Researcher: The target is a DUF1508 domain-containing protein from Pseudonocardiaceae: MAVARFQIYRSSASGVTWRFLSANNRSLGQAVGGFPSVDACARAVAELRESLVNSTPALSRDTQLWSWRLRLGGTDLVVSSRRYHRRVQAQYACRSFLDLVGPAPVAAVEHF

The starting design is a 94-residue minibinder: HTAAEEEESRRPLDLSFLRELRESIREAKREYEAAGAPRLAAVAEALEALVSAAIERPERFSRYGLRRSIEGYLGRLVVLYEEYMREKRRRHHQ

Co-folded model of the target and the binder:
Amino acid sequence: MAVARFQIYRSSASGVTWRFLSANNRSLGQAVGGFPSVDACARAVAELRESLVNSTPALSRDTQLWSWRLRLGGTDLVVSSRRYHRRVQAQYACRSFLDLVGPAPVAAVEHF
Amino acid sequence: HTAAEEEESRRPLDLSFLRELRESIREAKREYEAAGAPRLAAVAEALEALVSAAIERPERFSRYGLRRSIEGYLGRLVVLYEEYMREKRRRHHQ
Repeated sequence: MAVARFQIYRSSASGVTWRFLSANNRSLGQAVGGFPSVDACARAVAELRESLVNSTPALSRDTQLWSWRLRLGGTDLVVSSRRYHRRVQAQYACRSFLDLVGPAPVAAVEHF
Repeated sequence: HTAAEEEESRRPLDLSFLRELRESIREAKREYEAAGAPRLAAVAEALEALVSAAIERPERFSRYGLRRSIEGYLGRLVVLYEEYMREKRRRHHQ
């Protein structure tokens, strides 16, 4: 059984990036964009954890689907990995991410 | 039953969040009623009742237990919404 965790990996679309996985291996949230290196990505995860209390949740709707984002100083740091049919579902998913992310470890970096 | 689950159960409920969530549930219920989706509306109403009970009597709920229950209702709404959309598309083709 897995634990809720950050996973740093190489994406063909974004380069090096991270996602946050639930214990059931479902992606809950992910970085906005990518990073020039694994080290830069790891520092971004550390910065996110340190600044989480100062982040602002935002809910938005695009083409009938809802998403959530976490913003720090006007910059989006995290976006939901999923889209939701109702605002309440996105709202609760964001709260679940916030409750899980503080204590979660960074898992081993995925093979590139 | 892990140490993290025991710790969560000891933390107080976040009533401010529960009140915000209740408003979002009411919005969803109104939308389901307007769409003619009574099964979805009924589940939203049951979820509203659960959250209202937790706001009214927070000492009767653990944080972990309430979270599991809310997750269950929200999961049921997802399944029912997918069924509703499938049936709606079938009727459109008839």

Where do they meet?

Modeller: The structures and effects on binding here are all model predictions, with nothing measured. Binder helices 2 and 4 lie against a target helix and the loop before it. Target V88 and Y92 offer a hydrophobic surface, bordered by polar H85, Q89 and Q91 and positively charged R86, R87 and R95.

Researcher: With the starting design as the current lead, what does F17->V/E71->L/L77->S do?

Modeller: Binder F17 rests against target Y92 and R95, E71 meets Y92, and L77 grazes Q89. The step is predicted to weaken binding greatly, leaving no reliable pose. Losing the aromatic ring may uncover Y92, but no single replacement can be blamed.

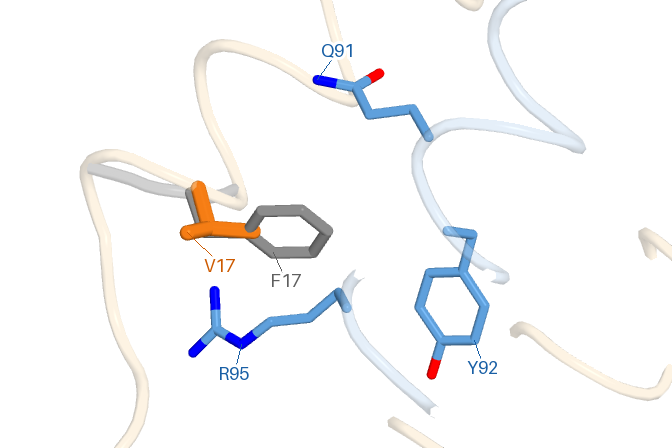
F17->V, overlaid on the earlier pose, with the old side chain gray, the new one orange, and target Q91, Y92 and R95 blue. These views use one predicted model apiece and draw its polar contacts as dashes; the description keeps to bonds found in a majority of the models.

Researcher: What about Y32->H in helix 2?

Modeller: Y32 lies against target R86. The replacement is expected to reduce affinity, and the binder's placement becomes uncertain. Histidine's smaller, more polar ring probably gives the arginine a poorer surface than a six-membered aromatic ring does.

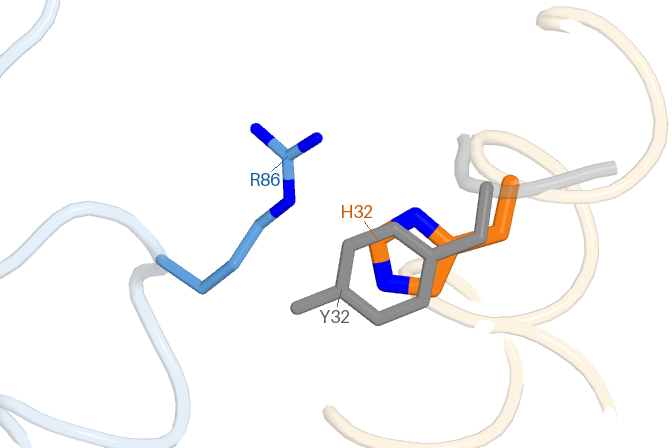
Y32->H, overlaid on the earlier pose, beside target R86.

Researcher: And S24->A, in the same helix?

Modeller: S24 hydrogen-bonds to target R87 and Q91 and sits against V88. Alanine is predicted to be severely damaging, with no dependable pose. It lacks the hydroxyl, which suggests that this spot needs a compact side chain able to hydrogen-bond.

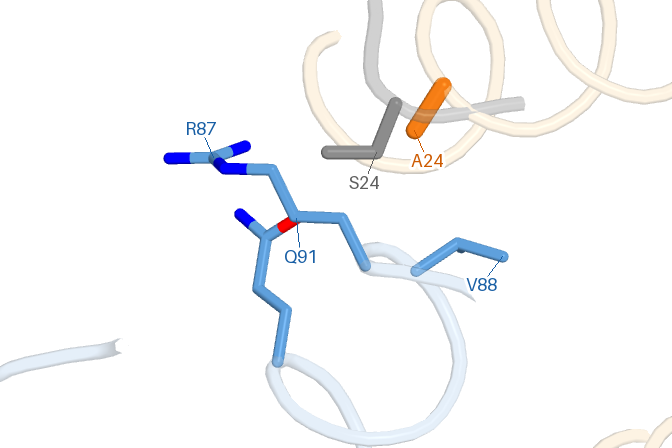
S24->A with target R87, V88 and Q91.

Researcher: How does R67->L in helix 4 fare?

Modeller: R67 only brushes target Y92. Leucine is expected to reduce affinity sharply, and the complex cannot be modelled with confidence. So faint a contact does not explain so large a loss.

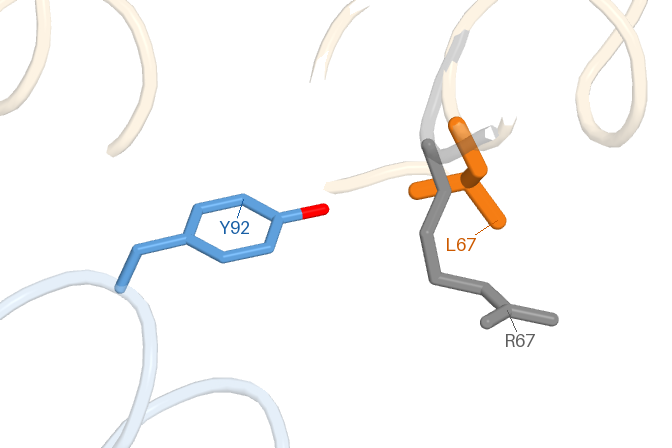
R67->L, overlaid on the earlier pose, near target Y92.

Researcher: What does E27->D do?

Modeller: E27, in helix 2, just reaches target R87. Aspartate is predicted to weaken binding greatly, and no trustworthy pose emerges. The charge is unchanged but the side chain is a carbon shorter, so reach toward the arginine may matter, as may aspartate's lower helix propensity.

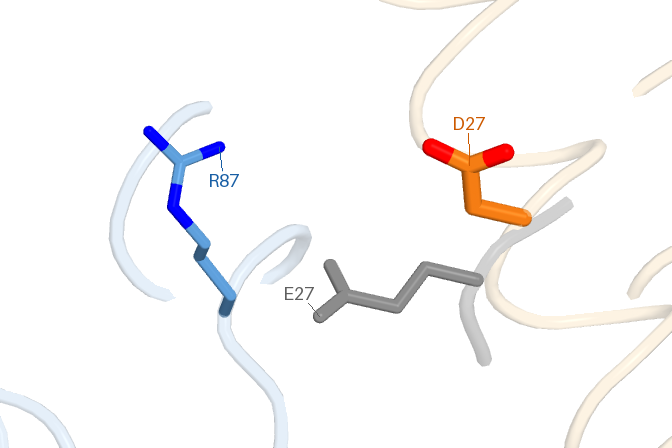
E27->D beside target R87.

Researcher: And E7->A/E71->P/Y84->L?

Modeller: E71 in helix 4 leans on target Y92, while E7 in helix 1 and Y84 in helix 4 have no stable target contact. The combination is predicted to be highly damaging, leaving the pose unresolved. Proline could distort a helix that faces the target, although its effect is not isolated.

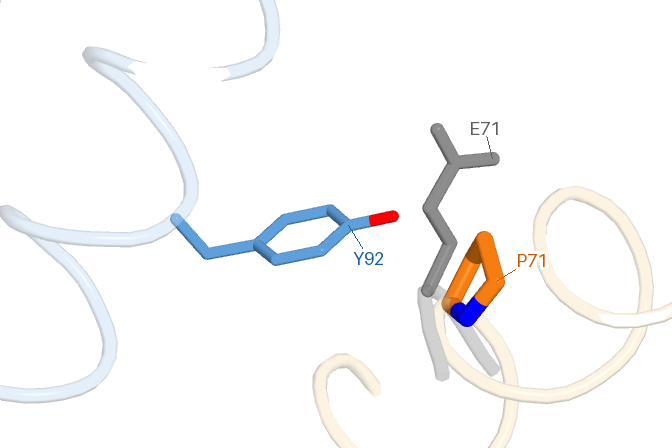
E71->P, overlaid on the earlier pose, with target Y92.

Researcher: What about H1->N?

Modeller: H1 sits at the binder's amino terminus, without a lasting target contact. Asparagine is predicted to be tolerated. It finds no partner either, which probably explains the lack of change. The starting design remains the current lead.

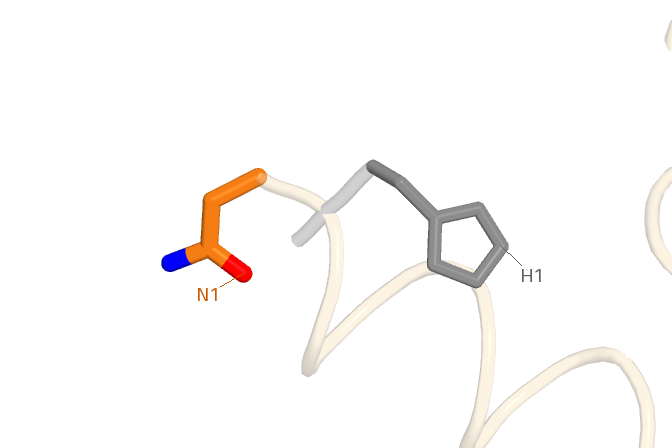
H1->N, with the old binder overlaid on the new pose and no target residue nearby.

Researcher: What comes of I25->A/V43->T/V78->D?

Modeller: I25 in helix 2 grazes target V88, V43 in helix 3 has no steady partner, and V78 in helix 4 brushes target Q89. The step is expected to enhance affinity and becomes the current lead. D78 now hydrogen-bonds to Q89, while A25 still grazes V88 and T43 stays unengaged. Hydrogen bonds also appear from binder E20 to target Q91 and from binder E71 to target Y92. A carboxylate plausibly suits this polar edge, near target R82, better than valine, but the replacements share the credit.

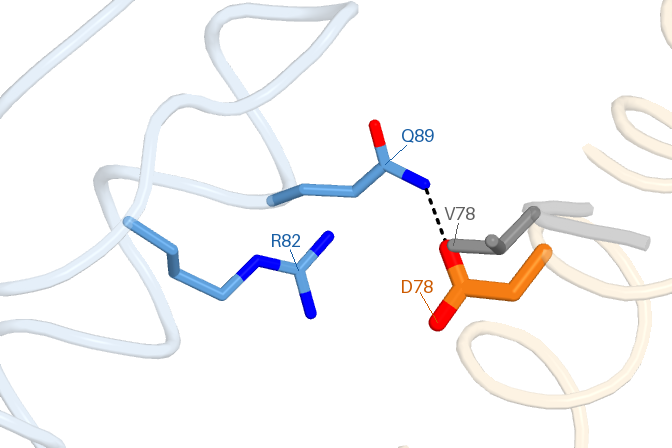
V78->D with target R82 and Q89.

Researcher: And A35->S on that design?

Modeller: A35 has no consistent contact with the target. Serine is predicted to be advantageous and is carried forward. It lightly touches target R86, so a small polar group may suit the arginine's surroundings, though that contact is thin evidence.

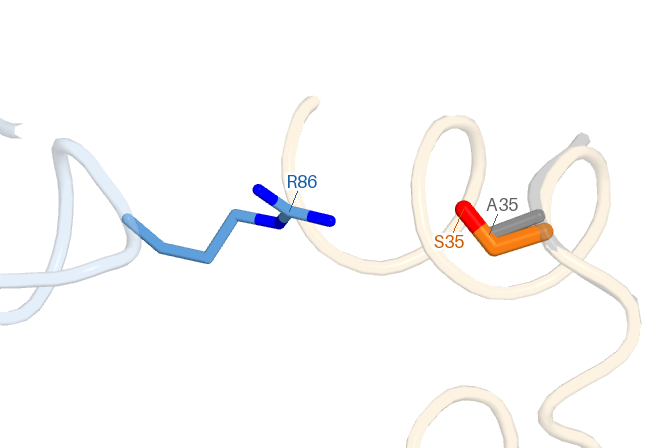
A35->S near target R86.

Researcher: How about E6->A/S24->T/A25->I?

Modeller: E6 in helix 1 has no regular partner. S24 bonds to target R87 and Q91 and rests on V88, which A25 also skims. The step is expected to reduce affinity steeply, with no reliable pose. Isoleucine merely restores the starting residue, so suspicion falls on threonine, whose extra methyl could crowd the site despite the retained hydroxyl. The combination cannot establish that.

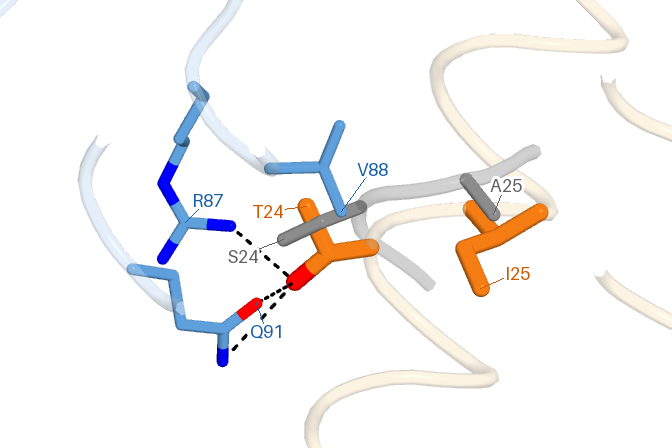
S24->T/A25->I with target R87, V88 and Q91.

Researcher: What does A28->S do?

Modeller: A28, in helix 2, nestles against target R86. Serine is predicted to be very damaging, and the binding arrangement becomes uncertain. The spot probably favors a small nonpolar group, with little room for a hydroxyl.

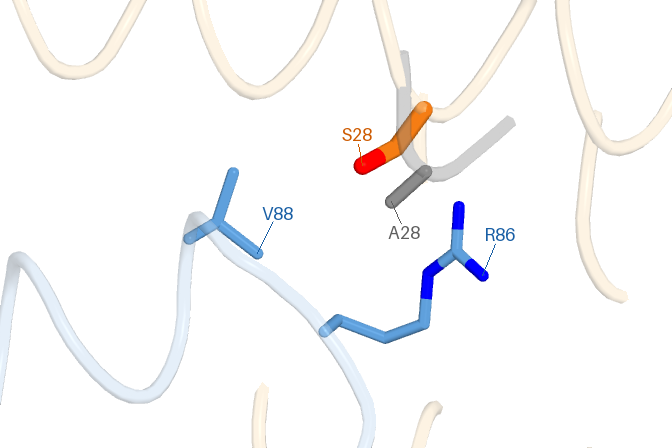
A28->S with target R86 and V88.

Researcher: And R68->V in helix 4?

Modeller: R68 makes no sustained target contact. Valine is predicted to weaken binding and is not kept. It makes none either, so the contacts leave this result unexplained.

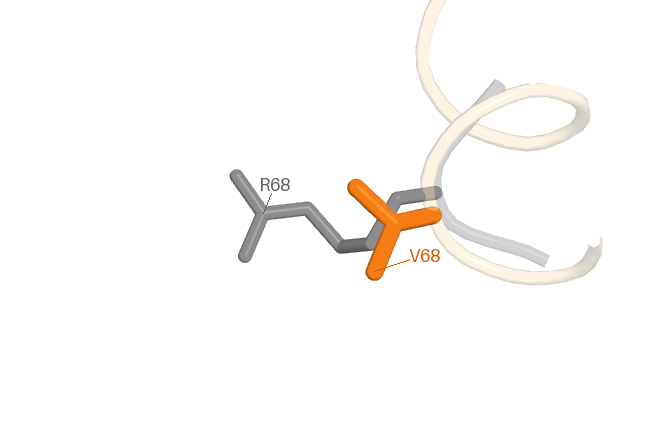
R68->V, with no target residue close enough to show.

Researcher: What about V51->I in helix 3?

Modeller: V51 does not steadily touch the target. Isoleucine is predicted to strengthen binding and joins the current lead. It stays off the interface too, but binder L21 now meets target Q91, and binder R63 forms a salt bridge with target D99. The hydrogen bonds from binder E20 to Q91 and from binder S24 to target R87 disappear. The larger side chain may adjust how the binder's helices sit together, an indirect effect.

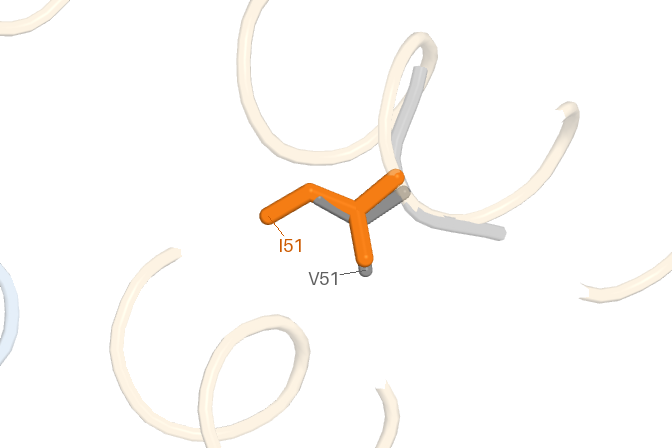
V51->I, with no target residue within drawing range.

Researcher: And A46->G, also in helix 3?

Modeller: A46 lacks a stable target partner. Glycine is expected to leave affinity about the same, and alanine stays. No contact appears, and any added flexibility seems to matter little here.

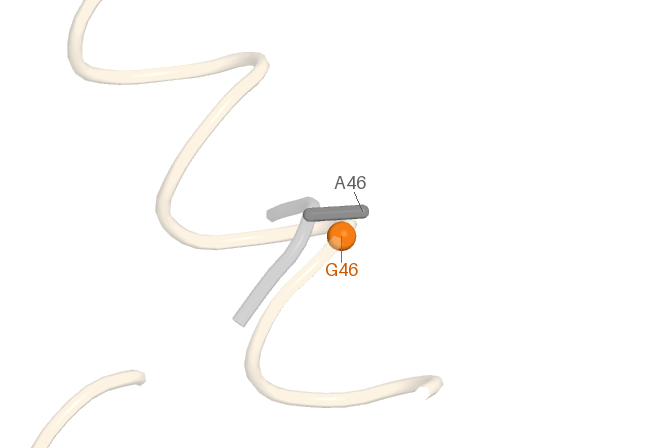
A46->G, with no target residue nearby.

Researcher: How does S16->A fare?

Modeller: S16 belongs to helix 2 but does not engage the target steadily. Alanine is predicted to be tolerated, without displacing the current lead. It is equally unengaged, suggesting that this hydroxyl is dispensable.

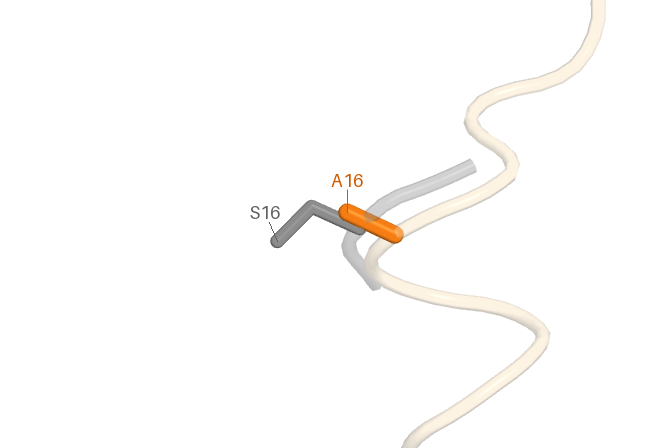
S16->A, with no target residue in view.

Researcher: What does R68->V do now that I51 is present?

Modeller: R68 still has no lasting target contact. This time predicted binding is essentially unchanged, and arginine is retained. Valine again gains no partner. Its effect may depend on the surrounding design, but the contacts do not show why.

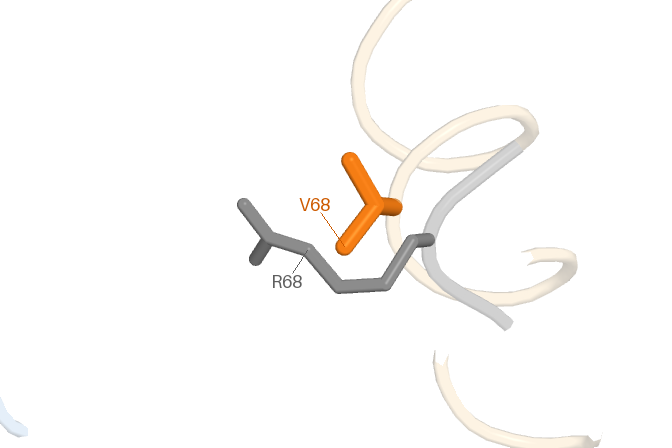
R68->V, with no target residue near enough to draw.

Researcher: And A4->I/D14->E/Y32->F?

Modeller: A4 in helix 1 has no steady partner. Loop residue D14 lies against target R95 and forms a salt bridge with it. Y32 now rests on target H85 and R86 and hydrogen-bonds to H85. The step is predicted to be tolerated, but is not carried forward. I4 stays unengaged, E14 keeps the salt bridge, and F32 keeps R86 while losing H85. Binder P12 gains a backbone hydrogen bond to R95, and binder L13 settles against that arginine. Binder R63 loses its bridge to target D99, and binder R67 replaces it as the positive charge near R95. These gains and losses may cancel.

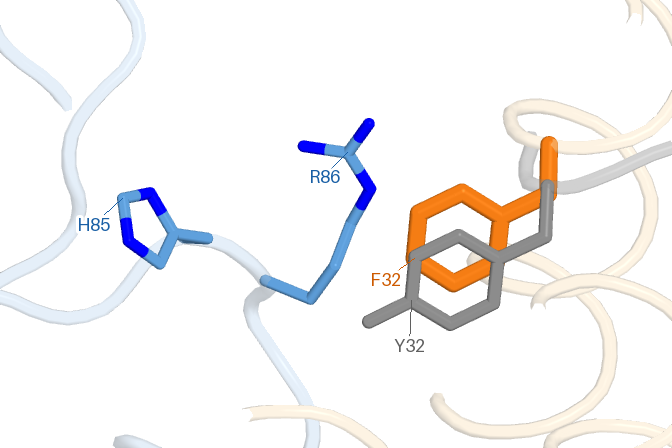
Y32->F with target H85 and R86.

Researcher: What about L74->Y?

Modeller: L74, in helix 4, fits against target Q89 and Y92. Tyrosine is predicted to weaken binding drastically, leaving no credible pose. Its long, rigid ring is probably too bulky for the space leucine fills.

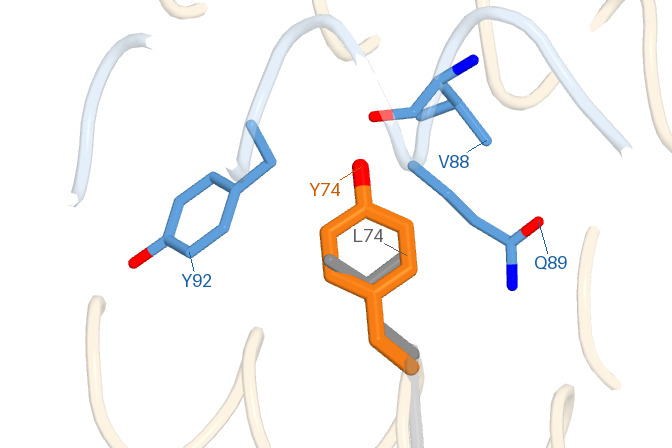
L74->Y, overlaid on the earlier pose, with target V88, Q89 and Y92.

Researcher: Which design comes out best overall?

Modeller: The one carrying I25->A/A35->S/V43->T/V51->I/V78->D. Its interface is modelled with confidence, and it is predicted to bind far better than the start. Its sequence is: HTAAEEEESRRPLDLSFLRELRESAREAKREYEASGAPRLAATAEALEALISAAIERPERFSRYGLRRSIEGYLGRLDVLYEEYMREKRRRHHQ

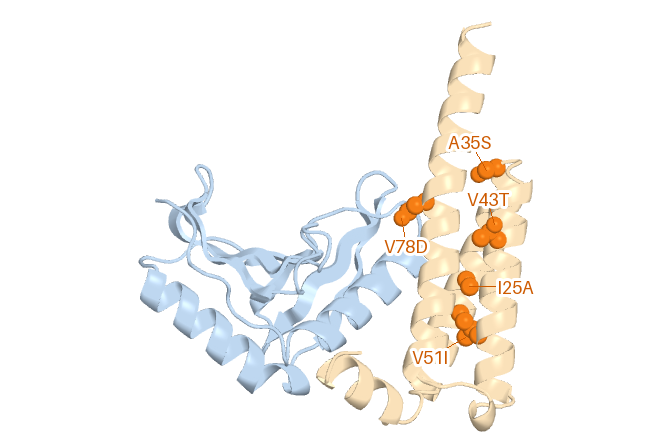
The final complex, with the target pale blue, the binder pale orange, and side chains that differ from the start as orange spheres.

Researcher: What does this target want from a binder?

Modeller: The predictions favor a closely fitted hydrophobic center, with binder F17, L21, I70 and L74, joined by E71, around target Y92, and L21 also covering V88. They favor acidic partners for the surrounding arginines: binder D14, E27, E31 and D78 pair with target R95, R87, R86 and R82, respectively. Binder position 24 suits a serine bonded to target Q91. At the target's loop, R86 is best met by alanine at binder position 28 and a six-membered aromatic ring at 32, with serine at 35 nearby, while binder Y81 rests on target H85. Away from the interface, isoleucine is favored over valine at 51.

In the binder, the predictions argue against removing the hydroxyl at 24, adding one at 28, shortening the acid at 27, or placing histidine at 32, leucine at 67 or tyrosine at 74. Valine at 17, threonine at 24 and proline at 71 are also suspect, though each appears only alongside other replacements.